# Nanobody contacts on a bacterial UDP-N-acetylglucosamine 2-epimerase

An arginine on a helix, with further arginines close by, marked the site where a nanobody was modelled on bacterial UDP-N-acetylglucosamine 2-epimerase. Every structure and outcome described here was computed, and none comes from a binding experiment.

Target sequence: MGDVTYDLYLEMEPRFKYDVYEELKLKEGKYIVVTLHRDFNVDNKEKLEKIFKQLSKIAVEKKIVFPIHPRTKRRVQEFGLEEYLKDITVIEPVDYLNLMGLVKRCWKVITDSGGLQKEAYFAGKQAVVLMPDTGWRELVEVGWNRLADEENLYQSVMEDNYRDFSGGVYGKGNAAELIVEILCKTLNR

Starting nanobody: QVQLVQSGGGLVQAGGSLRLSCAASVRISSDIEWGWYRQAPGKQRELVADISTEGNTDYADSGKGRFTISRDNAKNTVYLQMNRLKPEDTAVYYCHAWLGEYGAEEAWGQGTQVTVSS

The predicted pose of the binder on its target:
């Protein structure tokens, strides 16, 4: 039996919707999709503010599309953090098929969703994961995905130090060699 | 479509207790964020309590210390235990669920009248 989740992804992929993508007049590979809703990220004012400061820095360099979860929107209003989102394309939540359409054509994903980091991988997209750990450790170990926090999100997103994964992700048992390879590419970029 | 079916409610004297229940009509993901809302006559619907996917709870000031939200993932059910009820708690109570992590799909219960007599 193959990966049941991947089989579902393949069944759904032809049904992805691009209505929101077209409405926002996005360009393929030129924007970041952000989702953010977990209580450990959004329920604390200081932490949420730090995350938004990092997103503001990223927004200077890359268009950000942020379908804002109602919990997050409520916290933004409660904490008075609206100004940090002024240069970010904040939209109402989108349905799953439109969300995946956005992801399918994006540059990278920033998320605190366990599911989205996996679906981004199936769609061929790297994710920066705002979580202390992940059930998809193999993607982090090979350098496809990164774990980040409110202190290092900008660097985790903007640092281009991974090798070409155009054929997919594969694992190596030699993490030290991978780390050296990443550092060398970071210095040349 | 996922339907949320509420039970509980009714008429109770001030100081009494009620337990509201809300169950999804079909098995749904454990990634559900549940909430209870209420709407008093002539007022906007307001959040009463919510419970995150991780089980963390949050309460509006009006029910803090008197109301407890809980969930039973095996039964796809959320509960609201309401103690020391006051006439001001009289309202139609609605359960609510975000049916995934992204906040785009939601379901509402049909509403349950709670009437607290003085």
């Amino acid at each position: 039996m193959g990966d049941v989740t991947y089989d579902l992804y393949l069944e759904m992929e032809p049904r992805f919707k691009y209505d929101v993508y077209e409405e926002l007049k996005l360009k393929e590979g030129k924007y970041i999709v952000v989702t953010l809703h977990r209580d450990f990220n959004v329920d604390n004012k200081e932490k949420l503010e730090k995350i938004f400061k990092q997103l503001s820095k990223i927004a200077v360099e890359k268009k950000i599309v942020f379908p804002i979860h109602p919990r997050t929107k409520r916290r933004v209003q409660e904490f008075g953090l609206e100004e940090y989102l002024k240069d970010i394309t904040v939209i109402e939540p989108v349905d799953y098929l439109n969300l995946m359409g956005l992801v399918k054509r994006c540059w990278k994903v920033i998320t605190d969703s366990g599911g989205l980091q996996k679906e981004a991988y199936f769609a061929g997209k790297q994710a920066v994961v705002l979580m202390p750990d992940t059930g998809w450790r193999e993607l982090v170990e090979v350098g496809w995905n990164r774990l980040a926090d409110e202190e290092n999100l900008y660097q985790s997103v903007m640092e281009d130090n991974y090798r070409d994964f155009s054929g997919g992700v594969y694992g190596k048992g030699n993490a030290a060699e991978l780390i050296v390879e990443i550092l060398c590419k970071t210095l040349n970029r | 479509q996922v339907q949320l079916v509420q039970s509980g409610g009714g008429l109770v004297q001030a100081g009494g207790s009620l337990r509201l229940s809300c169950a999804a009509s079909v098995r749904i993901s454990s990634d559900i964020e549940w909430g209870w809302y209420r709407q008093a006559p002539g007022k906007q619907r307001e959040l009463v309590a919510d419970i995150s996917t991780e089980g963390n709870t949050d309460y509006a000031d009006s029910g803090k210390g008197r109301f407890t939200i809980s969930r039973d993932n095996a039964k796809n059910t959320v509960y609201l235990q309401m103690n020391r009820l006051k006439p001001e708690d009289t309202a139609v109570y609605y359960c609510h669920a975000w049916l995934g992590e992204y906040g785009a799909e939601e379901a509402w219960g049909q509403g349950t009248q709670v009437t607290v007599s003085s």

That arginine was R71. The nanobody's CDR1 and CDR2 faced it and the charged residues around it, while CDR3 reached toward the target's H37, P93, L99 and S113. Each mutant was made from the best design so far and compared with it. Numbering is sequential along each chain and follows no antibody scheme.

## CDR3 and the target's loops

The first mutant carried A104→R, replacing a CDR3 alanine that lay against the target's P93 and V94. It ranked lower than the starting design. No reliable pose emerged, so the arginine's contacts were unknown. With the rest of the nanobody as it then stood, the long side chain may have lacked a favorable position.

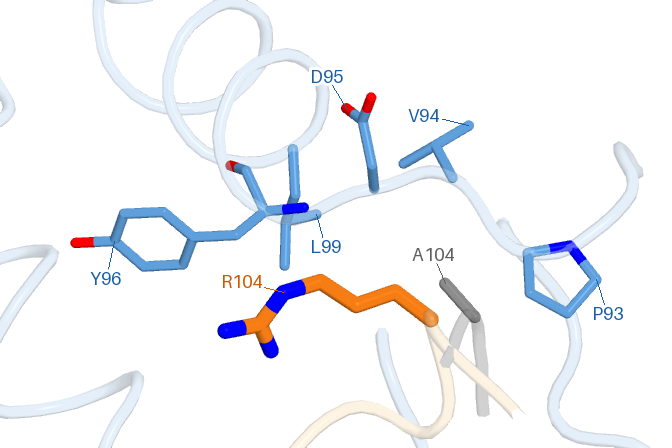
A104→R beside the target's P93, V94 and D95, with the old side chain gray, the new one orange and target residues blue. Only one of the repeated predictions is pictured each time, with dashes for its possible hydrogen bonds; the text counts only contacts that most of the models share.

W98→Y + G103→I altered two CDR3 positions. The tryptophan had rested on the target's H69 and P70, and the glycine had only grazed H69, P70 and P93. Predicted affinity was lower, and the complex could not be modelled with confidence. A smaller ring may have covered the histidine and proline less well, but the effects of the two changes could not be separated.

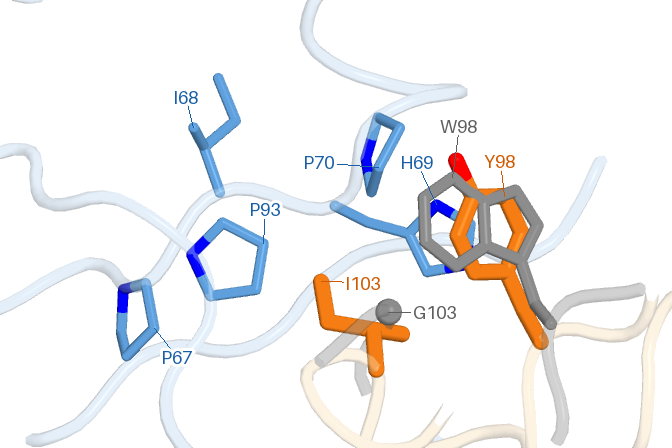
W98→Y + G103→I near the target's H69, P70 and P93.

In Y102→R + G103→N, the same glycine was replaced along with a tyrosine that contacted the target's L99 and L116 and hydrogen-bonded to E119. This mutant ranked lower and had no dependable pose. Arginine could in principle pair with E119, but it may have been a poor substitute for an aromatic ring between leucines. The asparagine could also have contributed.

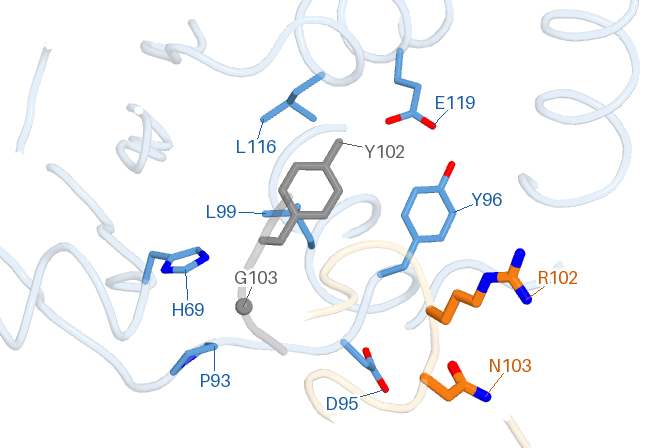
Y102→R + G103→N, laid onto the earlier design's pose, near the target's P93, L99, L116 and E119.

E101→N changed a glutamate that lay against the target's H37 and S113. It had hydrogen-bonded to S113 and to the backbone of G114 and G115, and its own backbone had bonded to H37. The result was a lower predicted affinity, with the placement uncertain. Backbone NH groups are good partners for a carboxylate, and the shorter, neutral asparagine probably could not engage them as well.

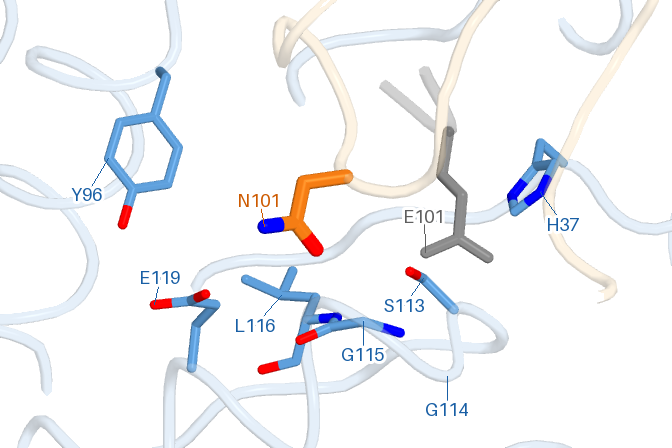
E101→N among the target's H37, S113, G114 and G115.

A104→W put a tryptophan in place of the alanine next to the target's P93 and V94. The mutant ranked below the starting design and yielded no trustworthy pose. Although both neighbors are nonpolar, a broad, rigid ring may have been hard to fit against this loop.

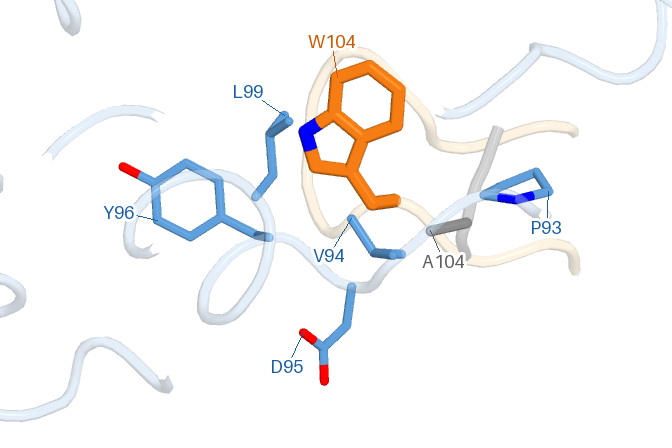
A104→W, laid onto the earlier design's pose, beside the target's P93 and V94.

## CDR2 and the charged helices

D50→Y replaced a CDR2 aspartate that formed salt bridges with the target's R71 and R74. Predicted affinity was lower, and no binding mode could be assigned with confidence. Tyrosine adds bulk and lacks the negative charge that complements arginine, either of which could explain the result.

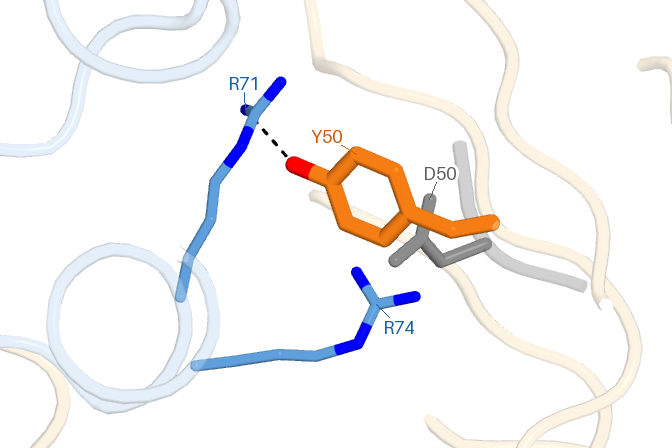
D50→Y facing the target's R71 and R74.

N56→S shortened a CDR2 residue that lay against the target's D39 and hydrogen-bonded to it. This mutant ranked higher and became the best design so far. Serine kept both interactions with D39, while the nanobody's W98 lost its packing against the target's H69. These contacts did not explain the gain, though a compact hydroxyl may have fitted beside the aspartate more easily than an amide.

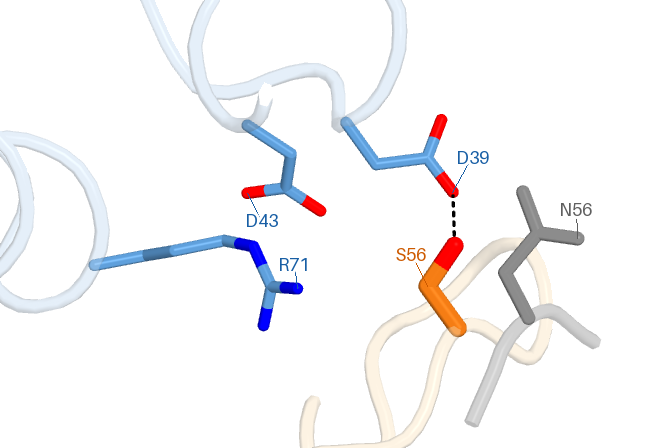
N56→S near the target's D39, D43 and R71.

With S56 in place, D50→G + Y102→D was tested. In this background, D50 paired with the target's R74, and Y102 contacted its L99, S113 and L116, with a hydrogen bond to S113. Predicted affinity was far lower, and the pose was unreliable. The mutant removed an acid from beside the arginines and placed one near leucines and the acidic E119. Both changes were plausibly costly, but their shares were unknown.

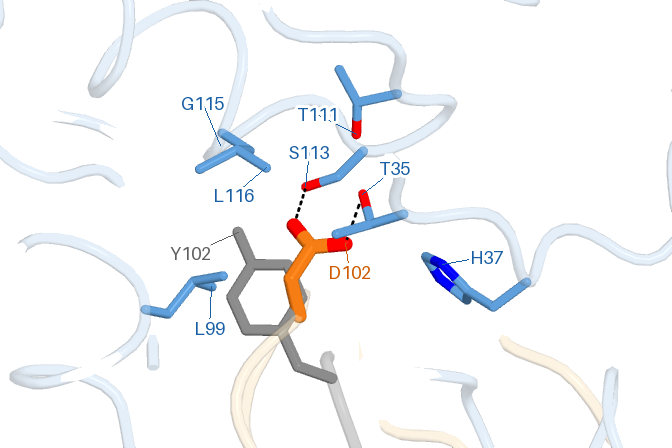
Y102→D near the target's T35, L99, S113 and L116.

S56→I exchanged the serine that touched and hydrogen-bonded to the target's D39 for a branched hydrocarbon. It ranked far lower than the best design so far, without a convincing pose. Isoleucine cannot donate a side-chain hydrogen bond and may have shielded the carboxylate from water without offering it a partner.

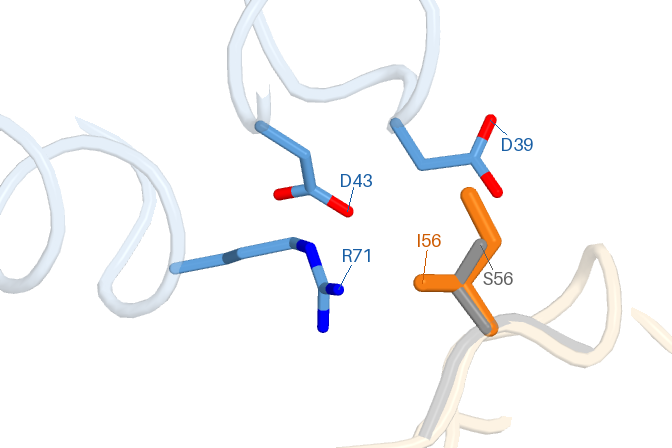
S56→I, laid onto the earlier design's pose, near the target's D39, D43 and R71.

S56→V placed a smaller branched residue at the same contact with the target's D39. Here too, predicted affinity was far lower and the placement uncertain. Since asparagine had been tolerated and is no smaller than valine, loss of polarity or branching close to the backbone was a likelier cause than size alone.

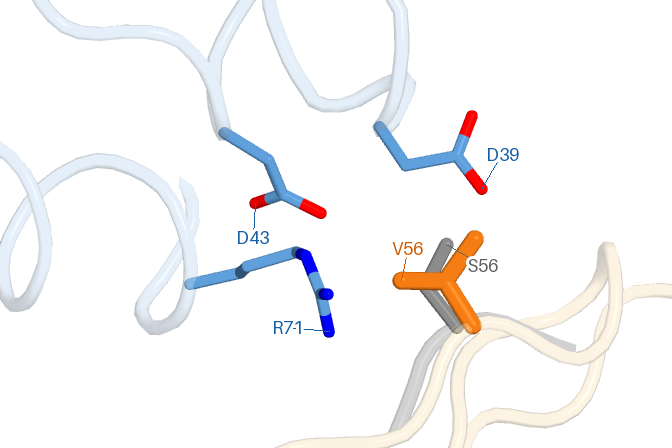
S56→V near the target's D39, D43 and R71.

D50→Y + Y102→N replaced the partner of the target's R74 together with the ring that contacted its L99, S113 and L116. The mutant ranked far lower, and modelling gave no dependable complex. D50→Y had already been unfavorable alone in the starting design. Losing the ring at 102 may have added to the cost, but that change was not isolated.

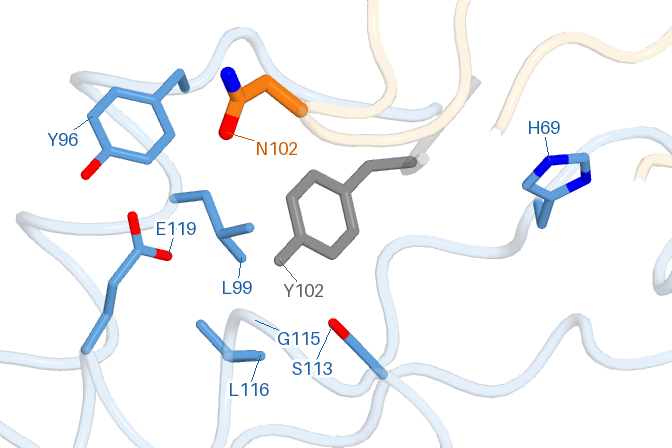
Y102→N, laid onto the earlier design's pose, near the target's L99, S113, L116 and E119.

## CDR1 and the tip of CDR3

E33→D + G103→V combined a change in CDR1 with one in CDR3. The glutamate had lain along the target's R71 in a salt bridge, while the glycine made only glancing contact with H69, P70 and P93. Predicted affinity was higher, and both changes joined S56 in the best design so far.

D33 hydrogen-bonded to the target's H69 instead of pairing with R71, and V103 settled against its D95, Y96 and L99. Elsewhere, the nanobody's S52 gained contact with R71 and its W98 with H69 and P93, while its Y102 lost the hydrogen bond to S113. Valine plausibly covered a surface that glycine had left bare, but the gain could be credited only to the pair.

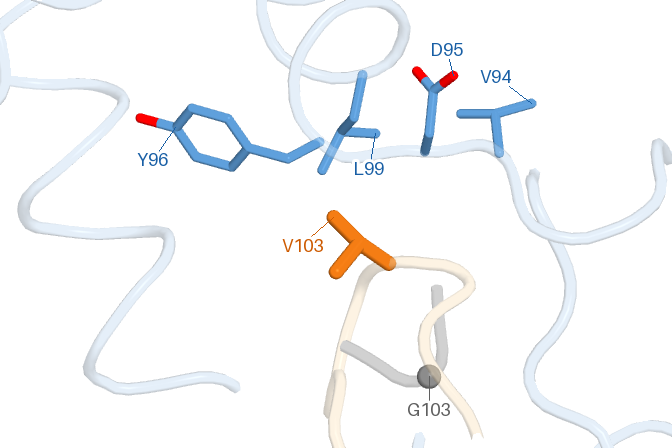
G103→V, with the old nanobody laid onto the new pose, beside the target's D95, Y96 and L99.

G55→A + A104→D changed a CDR2 glycine that skimmed the target's D39 and the alanine beside its P93 and V94. The backbone of A104 now also hydrogen-bonded to that of V94. This mutant ranked far lower and could not be placed reliably. The aspartate may have been repelled by the target's nearby E92 and D95, or alanine may have strained a turn that needed glycine.

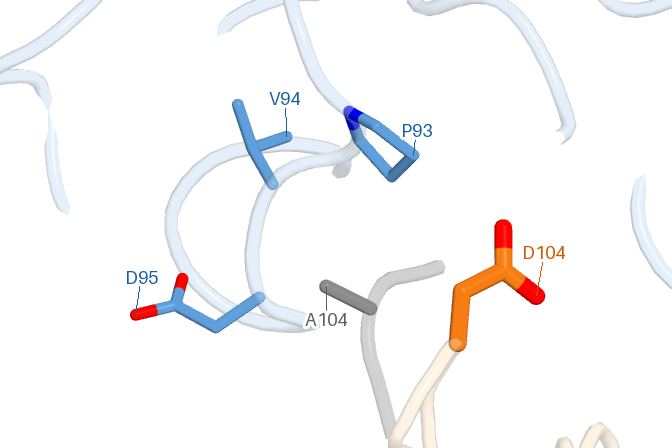
A104→D, laid onto the earlier design's pose, beside the target's P93, V94 and D95.

D33→S + Y102→Q replaced the aspartate bonded to the target's H69 and the tyrosine, which by then contacted T35, L99, S113, G115 and L116. Its predicted affinity was lower. S33 made no consistent contact with the target, and Q102 retained only T35, although the nanobody's D50 regained a salt bridge with R71. The thinner contact at either changed position could have accounted for the decline.

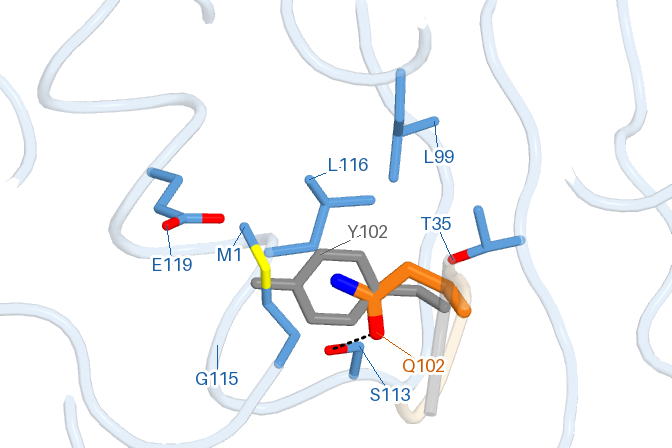
Y102→Q near the target's T35, L99, S113 and L116.

V103→I added one carbon to the side chain resting on the target's D95, Y96 and L99. The ranking was essentially unchanged, and valine was retained. Isoleucine touched the same residues, while the nanobody's E54 lost its packing against the target's R38. The patch appeared to accept either branched residue, with no evident benefit from the extra carbon.

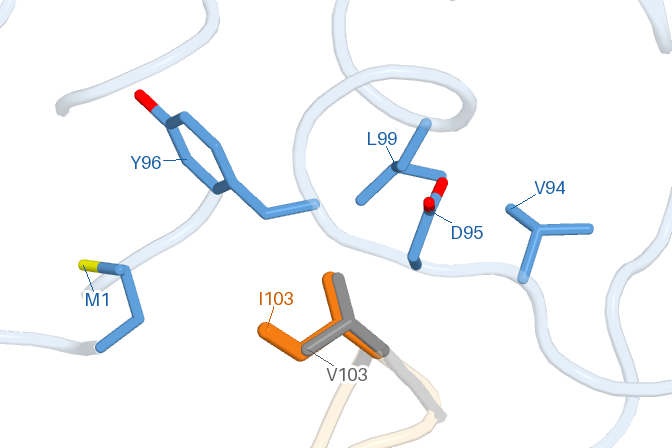
V103→I against the target's D95, Y96 and L99.

Y102→H + A104→V changed the ring contacting the target's T35, L99, S113, G115 and L116, along with the alanine at its P93 and V94. Predicted affinity was far lower. Yet H102 kept all of those neighbors and added hydrogen bonds to S113 and E119, and V104 kept both the packing and the backbone bond to V94. The nanobody's S52 did lose contact with the target's R71, but the contacts did not explain so large a drop. Burying a more polar ring or crowding the loop with valine were both possible causes.

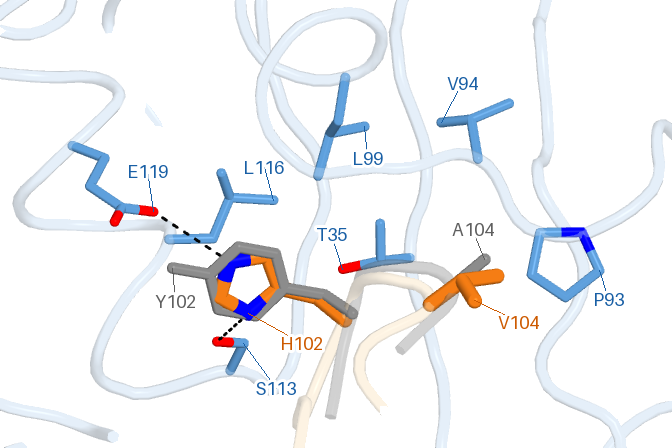
Y102→H + A104→V near the target's P93, V94, L99, S113 and E119.

A104→R was then tested in the design carrying D33, S56 and V103, where the alanine lay against the target's P93 and V94 and shared a backbone hydrogen bond with V94. The mutant ranked higher and became the best design so far. R104 formed a salt bridge with the target's E92 while keeping the P93 contact and the backbone bond. The nanobody's E54 also gained a hydrogen bond to the backbone of the target's D39. Because the same change had ranked lower in the starting design, the intervening changes may have positioned CDR3 so that arginine could reach E92.

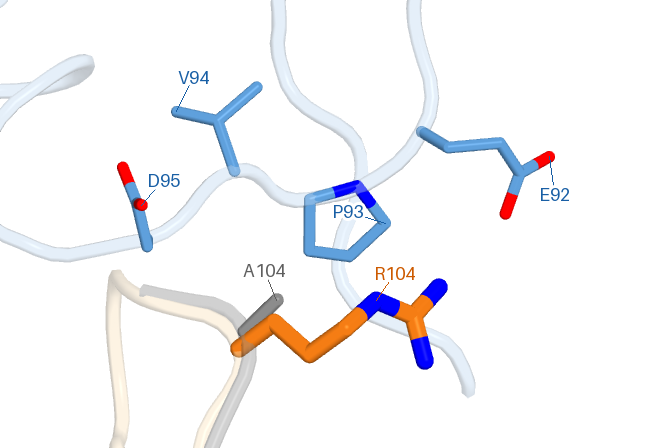
A104→R near the target's E92, P93, V94 and D95.

## The interface as a whole

The best design overall carried E33→D + N56→S + G103→V + A104→R. It ranked far higher than the starting nanobody, and its interface was predicted with confidence.

Final nanobody: QVQLVQSGGGLVQAGGSLRLSCAASVRISSDIDWGWYRQAPGKQRELVADISTEGSTDYADSGKGRFTISRDNAKNTVYLQMNRLKPEDTAVYYCHAWLGEYVREEAWGQGTQVTVSS

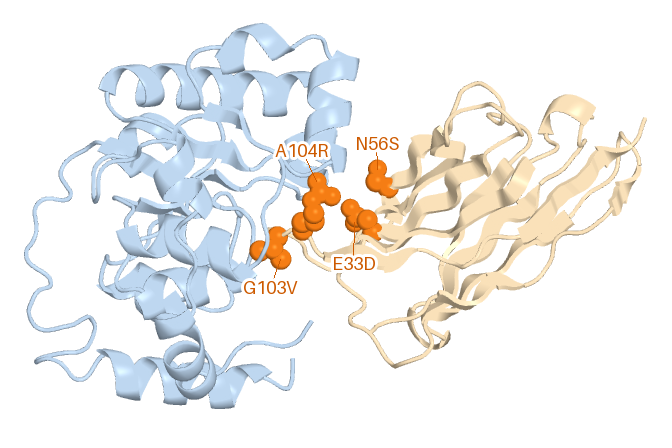
The final complex, with the target pale blue, the nanobody pale orange and side chains that differ from the start shown as orange spheres.

Against the target's arginines, the predictions favored acidic residues. In the final model, the nanobody's D50 paired with R74, its D58 with R74 and R75, and its E54 with R38, though only D50 was varied. Position 56 favored a small polar side chain, and the serine there ultimately bonded to the target's D43. The nanobody's D33 engaged H69 but was never tested alone.

In CDR3, the predictions favored glutamate at 101 beside the target's H37 and S113, and valine or isoleucine at 103 against Y96 and L99. Tryptophan at 98 covered the target's H69, P70 and P93, and tyrosine at 102 lay among L99 and L116. Every mutant replacing either ring ranked lower, although each also carried a second change. Arginine at 104, paired with the target's E92, was favored only with D33, S56 and V103 present.

The predictions argued against losing the acid at 50 or 101, placing branched hydrocarbons at 56, or using tryptophan at 104. With less certainty, they also disfavored aspartate or valine at 104 and smaller or charged substitutes at 102, even when these added hydrogen bonds.